# Editing a minibinder against a bacterial peptidase M15A domain

The target is a bacterial protein containing a peptidase M15A C-terminal domain, and the binder is a helical miniprotein of 64 residues.

Target sequence: MDDWEYFTDEELYCPCCDGGEMKAAFMVRLVELRKALDFPFPISSGFRCKQHNANIGGVKNSYHLLGRAVDITLTHDQAYQVVAKAKEFGFFGVGVSQKGQNRFVHLDNRTQSAVTFFSY

Starting binder: MFFSEEEIEELMNRLFDQMVEAVERGDREALKEAYEEMISVVGDDYDKDEMRELYEFFLDMMNG

A model of the two together, with the target as the first chain:
Amino acid sequence: MDDWEYFTDEELYCPCCDGGEMKAAFMVRLVELRKALDFPFPISSGFRCKQHNANIGGVKNSYHLLGRAVDITLTHDQAYQVVAKAKEFGFFGVGVSQKGQNRFVHLDNRTQSAVTFFSY
Amino acid sequence: MFFSEEEIEELMNRLFDQMVEAVERGDREALKEAYEEMISVVGDDYDKDEMRELYEFFLDMMNG
Repeated sequence: MDDWEYFTDEELYCPCCDGGEMKAAFMVRLVELRKALDFPFPISSGFRCKQHNANIGGVKNSYHLLGRAVDITLTHDQAYQVVAKAKEFGFFGVGVSQKGQNRFVHLDNRTQSAVTFFSY
Repeated sequence: MFFSEEEIEELMNRLFDQMVEAVERGDREALKEAYEEMISVVGDDYDKDEMRELYEFFLDMMNG
């Protein structure tokens, strides 16, 4: 398991099995984005095993199952900054939660040439 | 008028960048125009409700 700058194995691993692996290509770009924006990216969800993903209501084909997605707890202003720069760093799957008290941004590196944006 | 999938994706990327630029300069009319063009060029394969959500997300940043 590679040691990623700014991120701990604890926040990146599946909480139910303490296992999983984030894809290196994904994490390199996430670290680059974190450096560019220069504010903390608290990870609320990284890799998810199938059981955990199902237990929390995640979609069957979630990029979290592949180690190619993260959910980041961000303020409203931080969420905008991440969304605005996401595709520059290869994140073409971008989700936001703006309607409640649990604000987060989802990023994944799905293979596309245009951003897929979704709101929870 | 017919656009290839590649042409639509390239245009969508350009319009996304225009929306970001509009937010950065506080230009609500430019933001709305980019959104409306985005809606006008996509076919049934694109989720227009999600495009509206993106527009509303950017607009809310300008209201703050």

The site spans a target helix bearing H76, Y80, V83 and K87, nearby V96 and K99, and the stretch from S113 to S119. The starting binder met it with its first and third helices. Every structure and binding effect described here was computed, not observed in an experiment. Each candidate was made by editing the parent, the best binder up to that point, and was compared with it.

## Candidate 1: F57L

Binder F57, in the third helix, lay against target A79, Y80, V83, V96, Q98 and F117. With leucine there, predicted binding was greatly reduced, and no reliable pose emerged. The smaller side chain may have left this largely hydrophobic pocket underfilled.

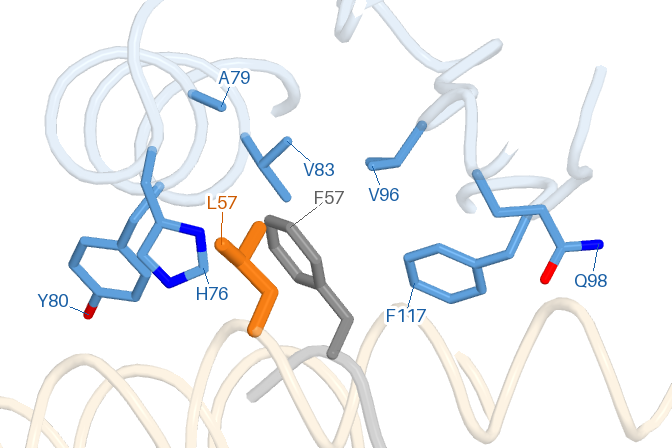
F57L beside target Y80, V83, V96 and F117, with the old side chain gray, the new one orange and target residues blue. Here and below, any dashes link polar atoms that lie close in one sampled model; the description keeps to bonds found in a majority of the models.

## Candidate 2: D17E

D17, in the binder's first helix, formed a salt bridge with target K87. The edit brought a large predicted loss, and the complex could not be modelled with confidence. Glutamate keeps the charge but adds a methylene, so the bridge may depend on reach.

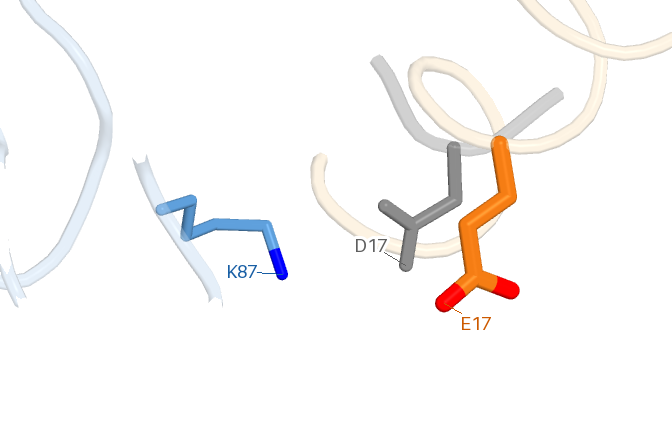
D17E with target K87.

## Candidate 3: L54N

Binder L54, in the third helix, rested on target F117. The asparagine version was a poorer predicted binder. N54 still touched F117 and hydrogen-bonded to target S119, while binder E9 lost its hydrogen bond to target S113. A polar amide probably suited the aromatic surface less well than leucine.

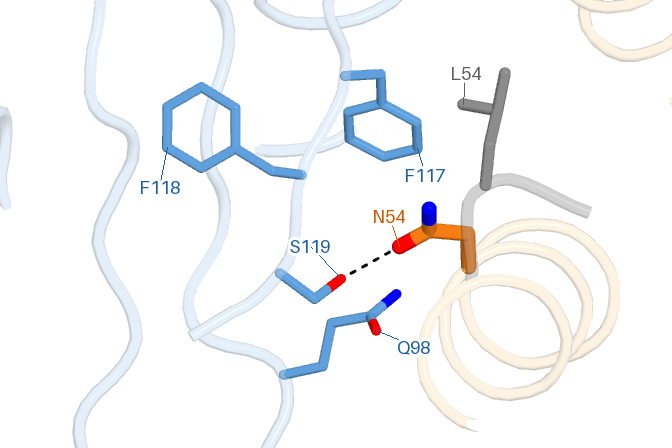
L54N near target F117 and S119.

## Candidate 4: M61H

Near the end of the third helix, binder M61 contacted target H76 and Y80. Predicted binding was improved, and this candidate became the parent. H61 stayed against Y80 and hydrogen-bonded to target D77, while the backbone of binder N13 gained a bond to target K87. Histidine offers both a flat ring and a hydrogen-bond donor, which plausibly suited a tyrosine and an aspartate together.

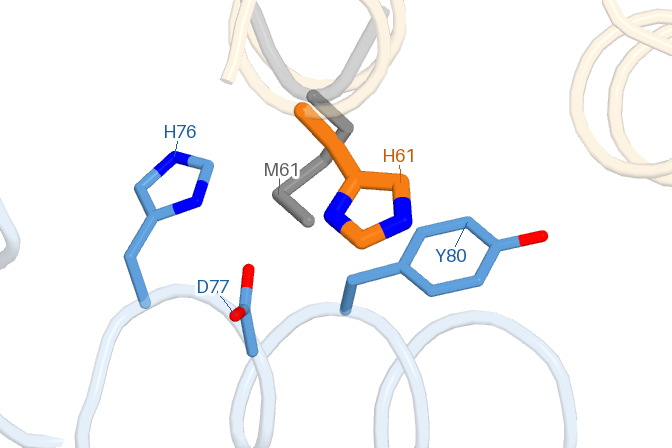
M61H with target H76, D77 and Y80.

## Candidate 5: F57M

In this parent, binder F57 touched target H76, A79, Y80, V83, V96 and F117. Methionine was expected to reduce affinity sharply. M57 held the middle of the pocket but let go of H76 and F117, suggesting that a flexible chain covered it less fully than the ring.

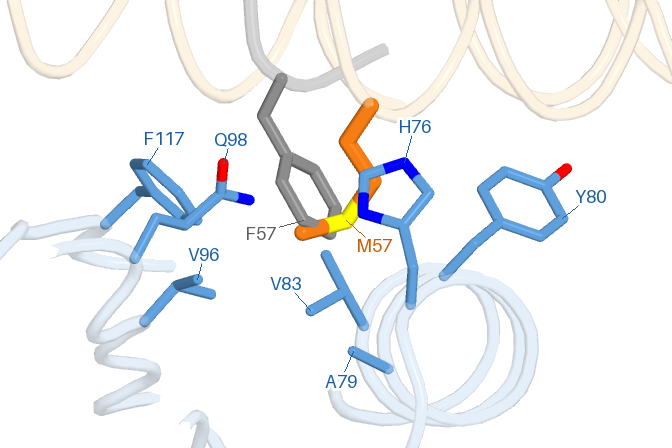
F57M among target H76, Y80, V83, V96 and F117.

## Candidate 6: F57L

Leucine replaced the same pocket-filling ring, this time with H61 in the binder. The result was inferior by the score. L57 reached only target Y80 and V83, and binder F16 lost contact with target V115. Incomplete filling was again a likely cause.

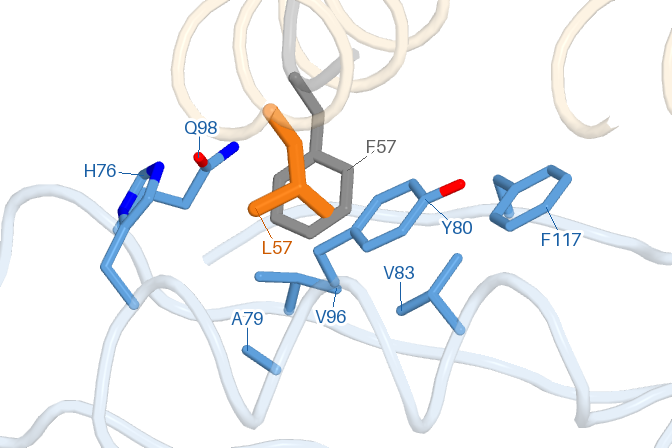
F57L beside target A79, Y80, V83 and V96.

## Candidate 7: V20A

Binder V20, in the first helix, sat against target A84. Alanine gave a much poorer predicted binder. A20 made a backbone hydrogen bond to target Y80 but no longer touched A84, and binder N13 lost its bonds to target K87. With so small a partner as A84, the binder probably needed valine's bulk to close the gap.

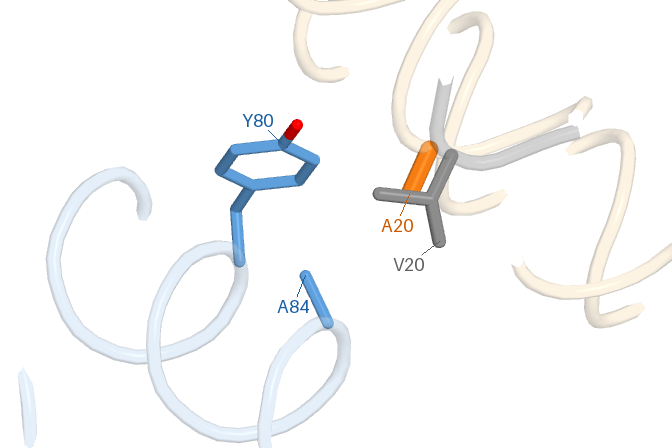
V20A near target Y80 and A84.

## Candidate 8: G64S

G64, the binder's C-terminal residue, had no consistent contact with the target. Serine produced a predicted gain and was carried forward. S64 made no lasting contact in this model either, so the contacts did not explain the result.

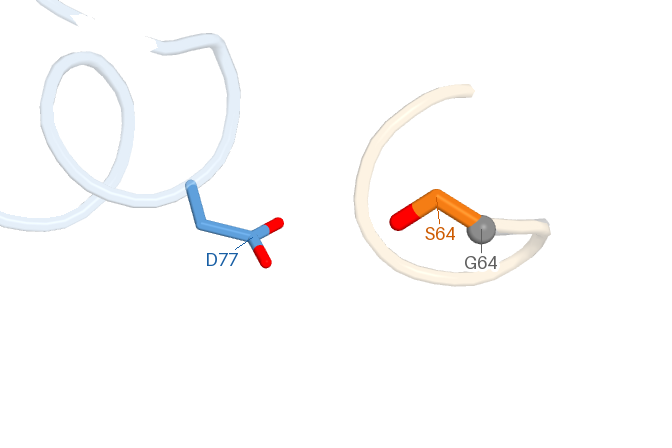
G64S with target D77.

## Candidate 9: M12Y, F16D, E50L and H61Y

In the binder's first helix, M12 grazed target A114, and F16 contacted target K87 and V115. In the third, E50 touched target F117, and H61 lay on target D77 and Y80.

Together the edits greatly reduced predicted binding, and the binder took a different pose. Y12 now met target T111, D16 met target K23, A24 and A25, L50 met target R29, and Y61 met target M1. Putting a charge in place of the hydrophobic F16 may have disrupted the original face, but no edit was tested alone.

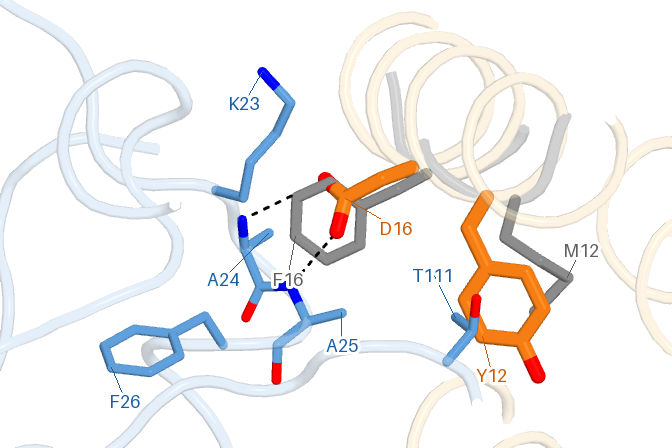
F16D and M12Y with target K23, A24, A25 and T111, the old binder laid onto the new pose.

## Candidate 10: F57L

With H61 and S64 in the parent, binder F57 contacted target A79, Y80, V83, V96 and F117. Substituting leucine led to a large predicted loss. As in candidate 6, L57 touched only Y80 and V83, and binder F16 left target V115. A new backbone hydrogen bond from binder E53 to target Q98 apparently did not compensate.

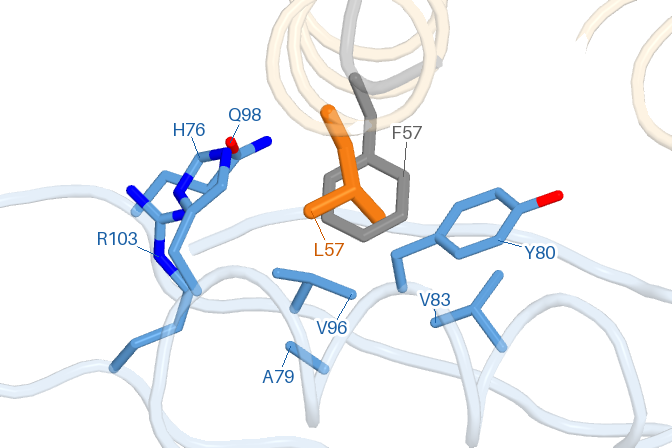
F57L with target Y80, V83, V96 and Q98.

## Candidate 11: E50G, E53D, F57L and D60E

These edits all fell in the binder's third helix. E50 had touched target F117, E53 had touched target S119, F57 had occupied the pocket, and D60 had brushed target H76. The combination was expected to enhance affinity, and it became the parent.

G50 and D53 made only light contact near target S119, but L57 now reached target H76, A79, Y80, V83 and V96. E60 lay on H76 and formed a salt bridge with target R103. Binder M12 gained target F117, and binder N13 bonded to the backbone of target S113 and V115.

Smaller residues at 50 and 53 may have let the helix settle closer, seating leucine more fully, while the longer acid at 60 reached the arginine. No single edit could be credited, but leucine's effect evidently depended on its neighbours.

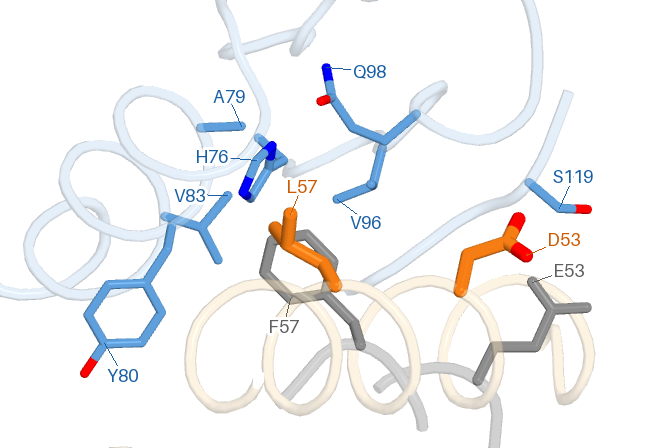
F57L and E53D with target H76, Y80, V83, V96 and S119.

## Candidate 12: D49N

Binder D49, early in the third helix, only skimmed target S119. Removing its charge made the candidate far inferior by the score. N49 skimmed S119 just as lightly, but binder M12 and F16 lost target F117 and V115, respectively. The local contacts offered no explanation. Aspartate can stabilize the start of a helix, so the effect may have been indirect.

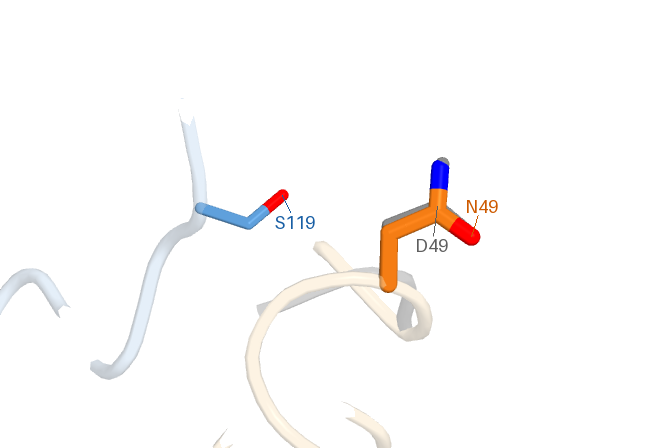
D49N near target S119.

## Candidate 13: V23T, E24S, E56R and F58V

Binder V23 rested on target Y80, and binder E24 hydrogen-bonded to it. In the third helix, E56 paired with target K99, and F58 covered target Y80 and V83. Predicted binding fell steeply, leaving no trustworthy pose. The edits made the residues around Y80 smaller or more polar and put a positive charge near K99. Either could have contributed.

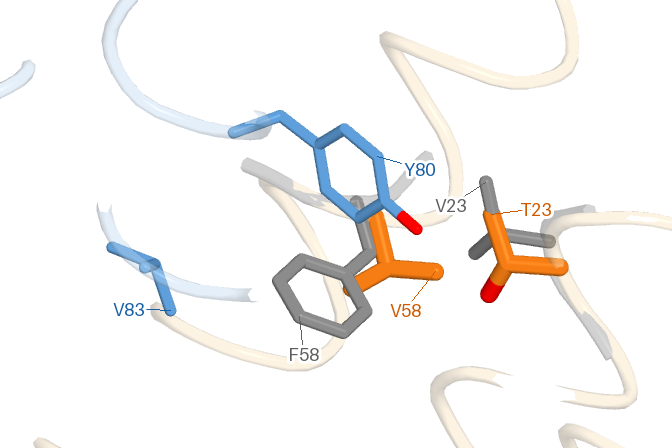
F58V and V23T with target Y80 and V83.

## Candidate 14: D45Y

D45, in the binder's second helix, had no persistent target contact. Tyrosine made a better predicted binder and was kept. Y45 also stayed off the target, but neighbouring binder Y46 gained target T116, and binder M12 gained target A114. Binder D47 lost its contacts with target F118 and S119, and binder E9 lost a hydrogen bond to target S113. Any benefit was probably indirect, perhaps through a shift in the adjoining loop.

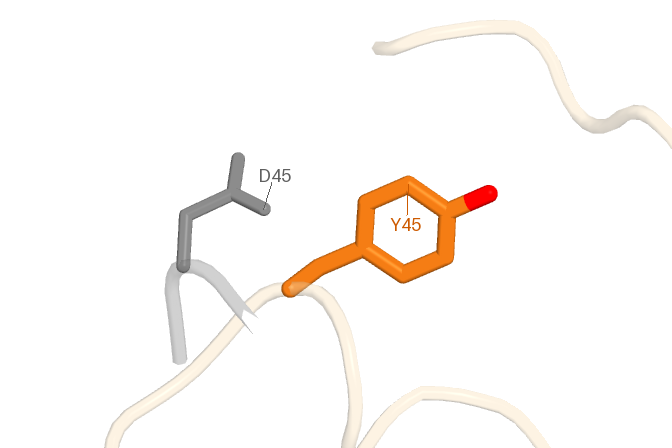
D45Y, with the old binder laid onto the new pose and no target residue close enough to draw.

## Candidate 15: F16M, D47Y, M51F and L57Y

Binder F16 spanned target V83, A84, K87, V115 and F117. Binder D47 and M51 lightly touched F117, and L57 occupied the pocket beside target Y80. The set was expected to reduce affinity greatly, and no dependable pose was found. Losing the F16 ring or crowding the interface with new aromatics could be responsible, but the effects could not be separated.

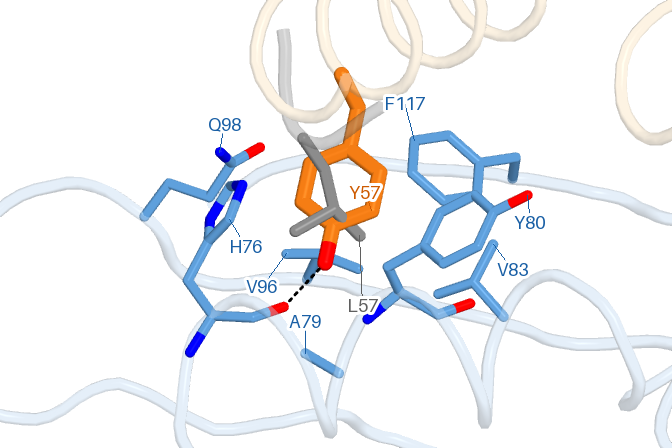
L57Y among target H76, Y80, V83, V96 and F117.

## Candidate 16: E9K, Y46M, L57E and S64L

Binder E9 touched target S113 and A114, Y46 lay on target T116, and L57 sat in the pocket. By now, binder S64 contacted target H76 and hydrogen-bonded to target D77. These edits gave a large predicted loss.

K9 kept A114, M46 kept T116, and L64 touched D77 without the hydrogen bond. E57 bonded to H76 but lost target Y80, V83 and V96, and the salt bridge from binder E60 to target R103 disappeared. A charge in the hydrophobic pocket was a plausible cause, though it was not isolated.

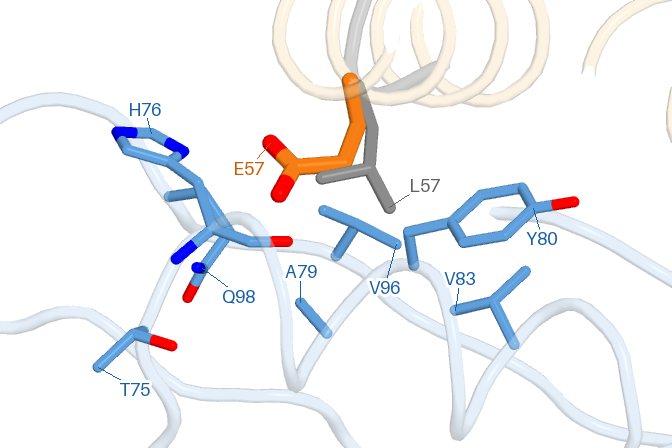
L57E with target H76, A79, Y80, V83, V96 and Q98.

## The resulting design

Candidate 14 was the best overall, carrying D45Y, E50G, E53D, F57L, D60E, M61H and G64S. It was a far better predicted binder than the start, and its interface was modelled with confidence.

Final binder: MFFSEEEIEELMNRLFDQMVEAVERGDREALKEAYEEMISVVGDYYDKDGMRDLYELFLEHMNS

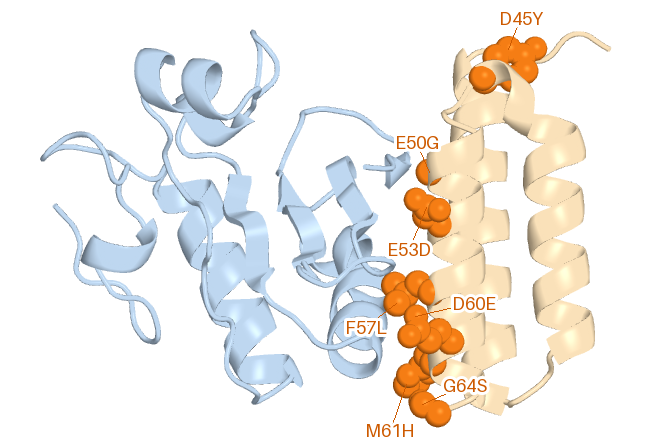
The final complex, with the target pale blue, the binder pale orange and side chains that differ from the start as orange spheres.

## What the predictions favor

The predictions favor a hydrophobic centre, with binder F16, V20, V23, L54 and F58 covering target Y80, V83, A84, V115 and F117. Binder position 57 needs a hydrophobic side chain that fills the pocket. Phenylalanine was preferred in the original helix, and leucine succeeded only alongside G50, D53 and E60.

Around that centre, the models favor acids facing the target's basic residues: binder D17 at K87, D53 and E56 at K99, and E60 at R103. Binder N13 bonds to the target backbone, E24 bonds to target Y80, and H61 and S64 bond to target D77. Binder D49 and Y45 were also preferred, despite little or no direct contact.

The predictions argue against shrinking binder V20, making L54 polar, lengthening D17 or replacing D49 with asparagine. Charges at binder positions 16 and 57 also look unfavorable, although that evidence came only from combined edits.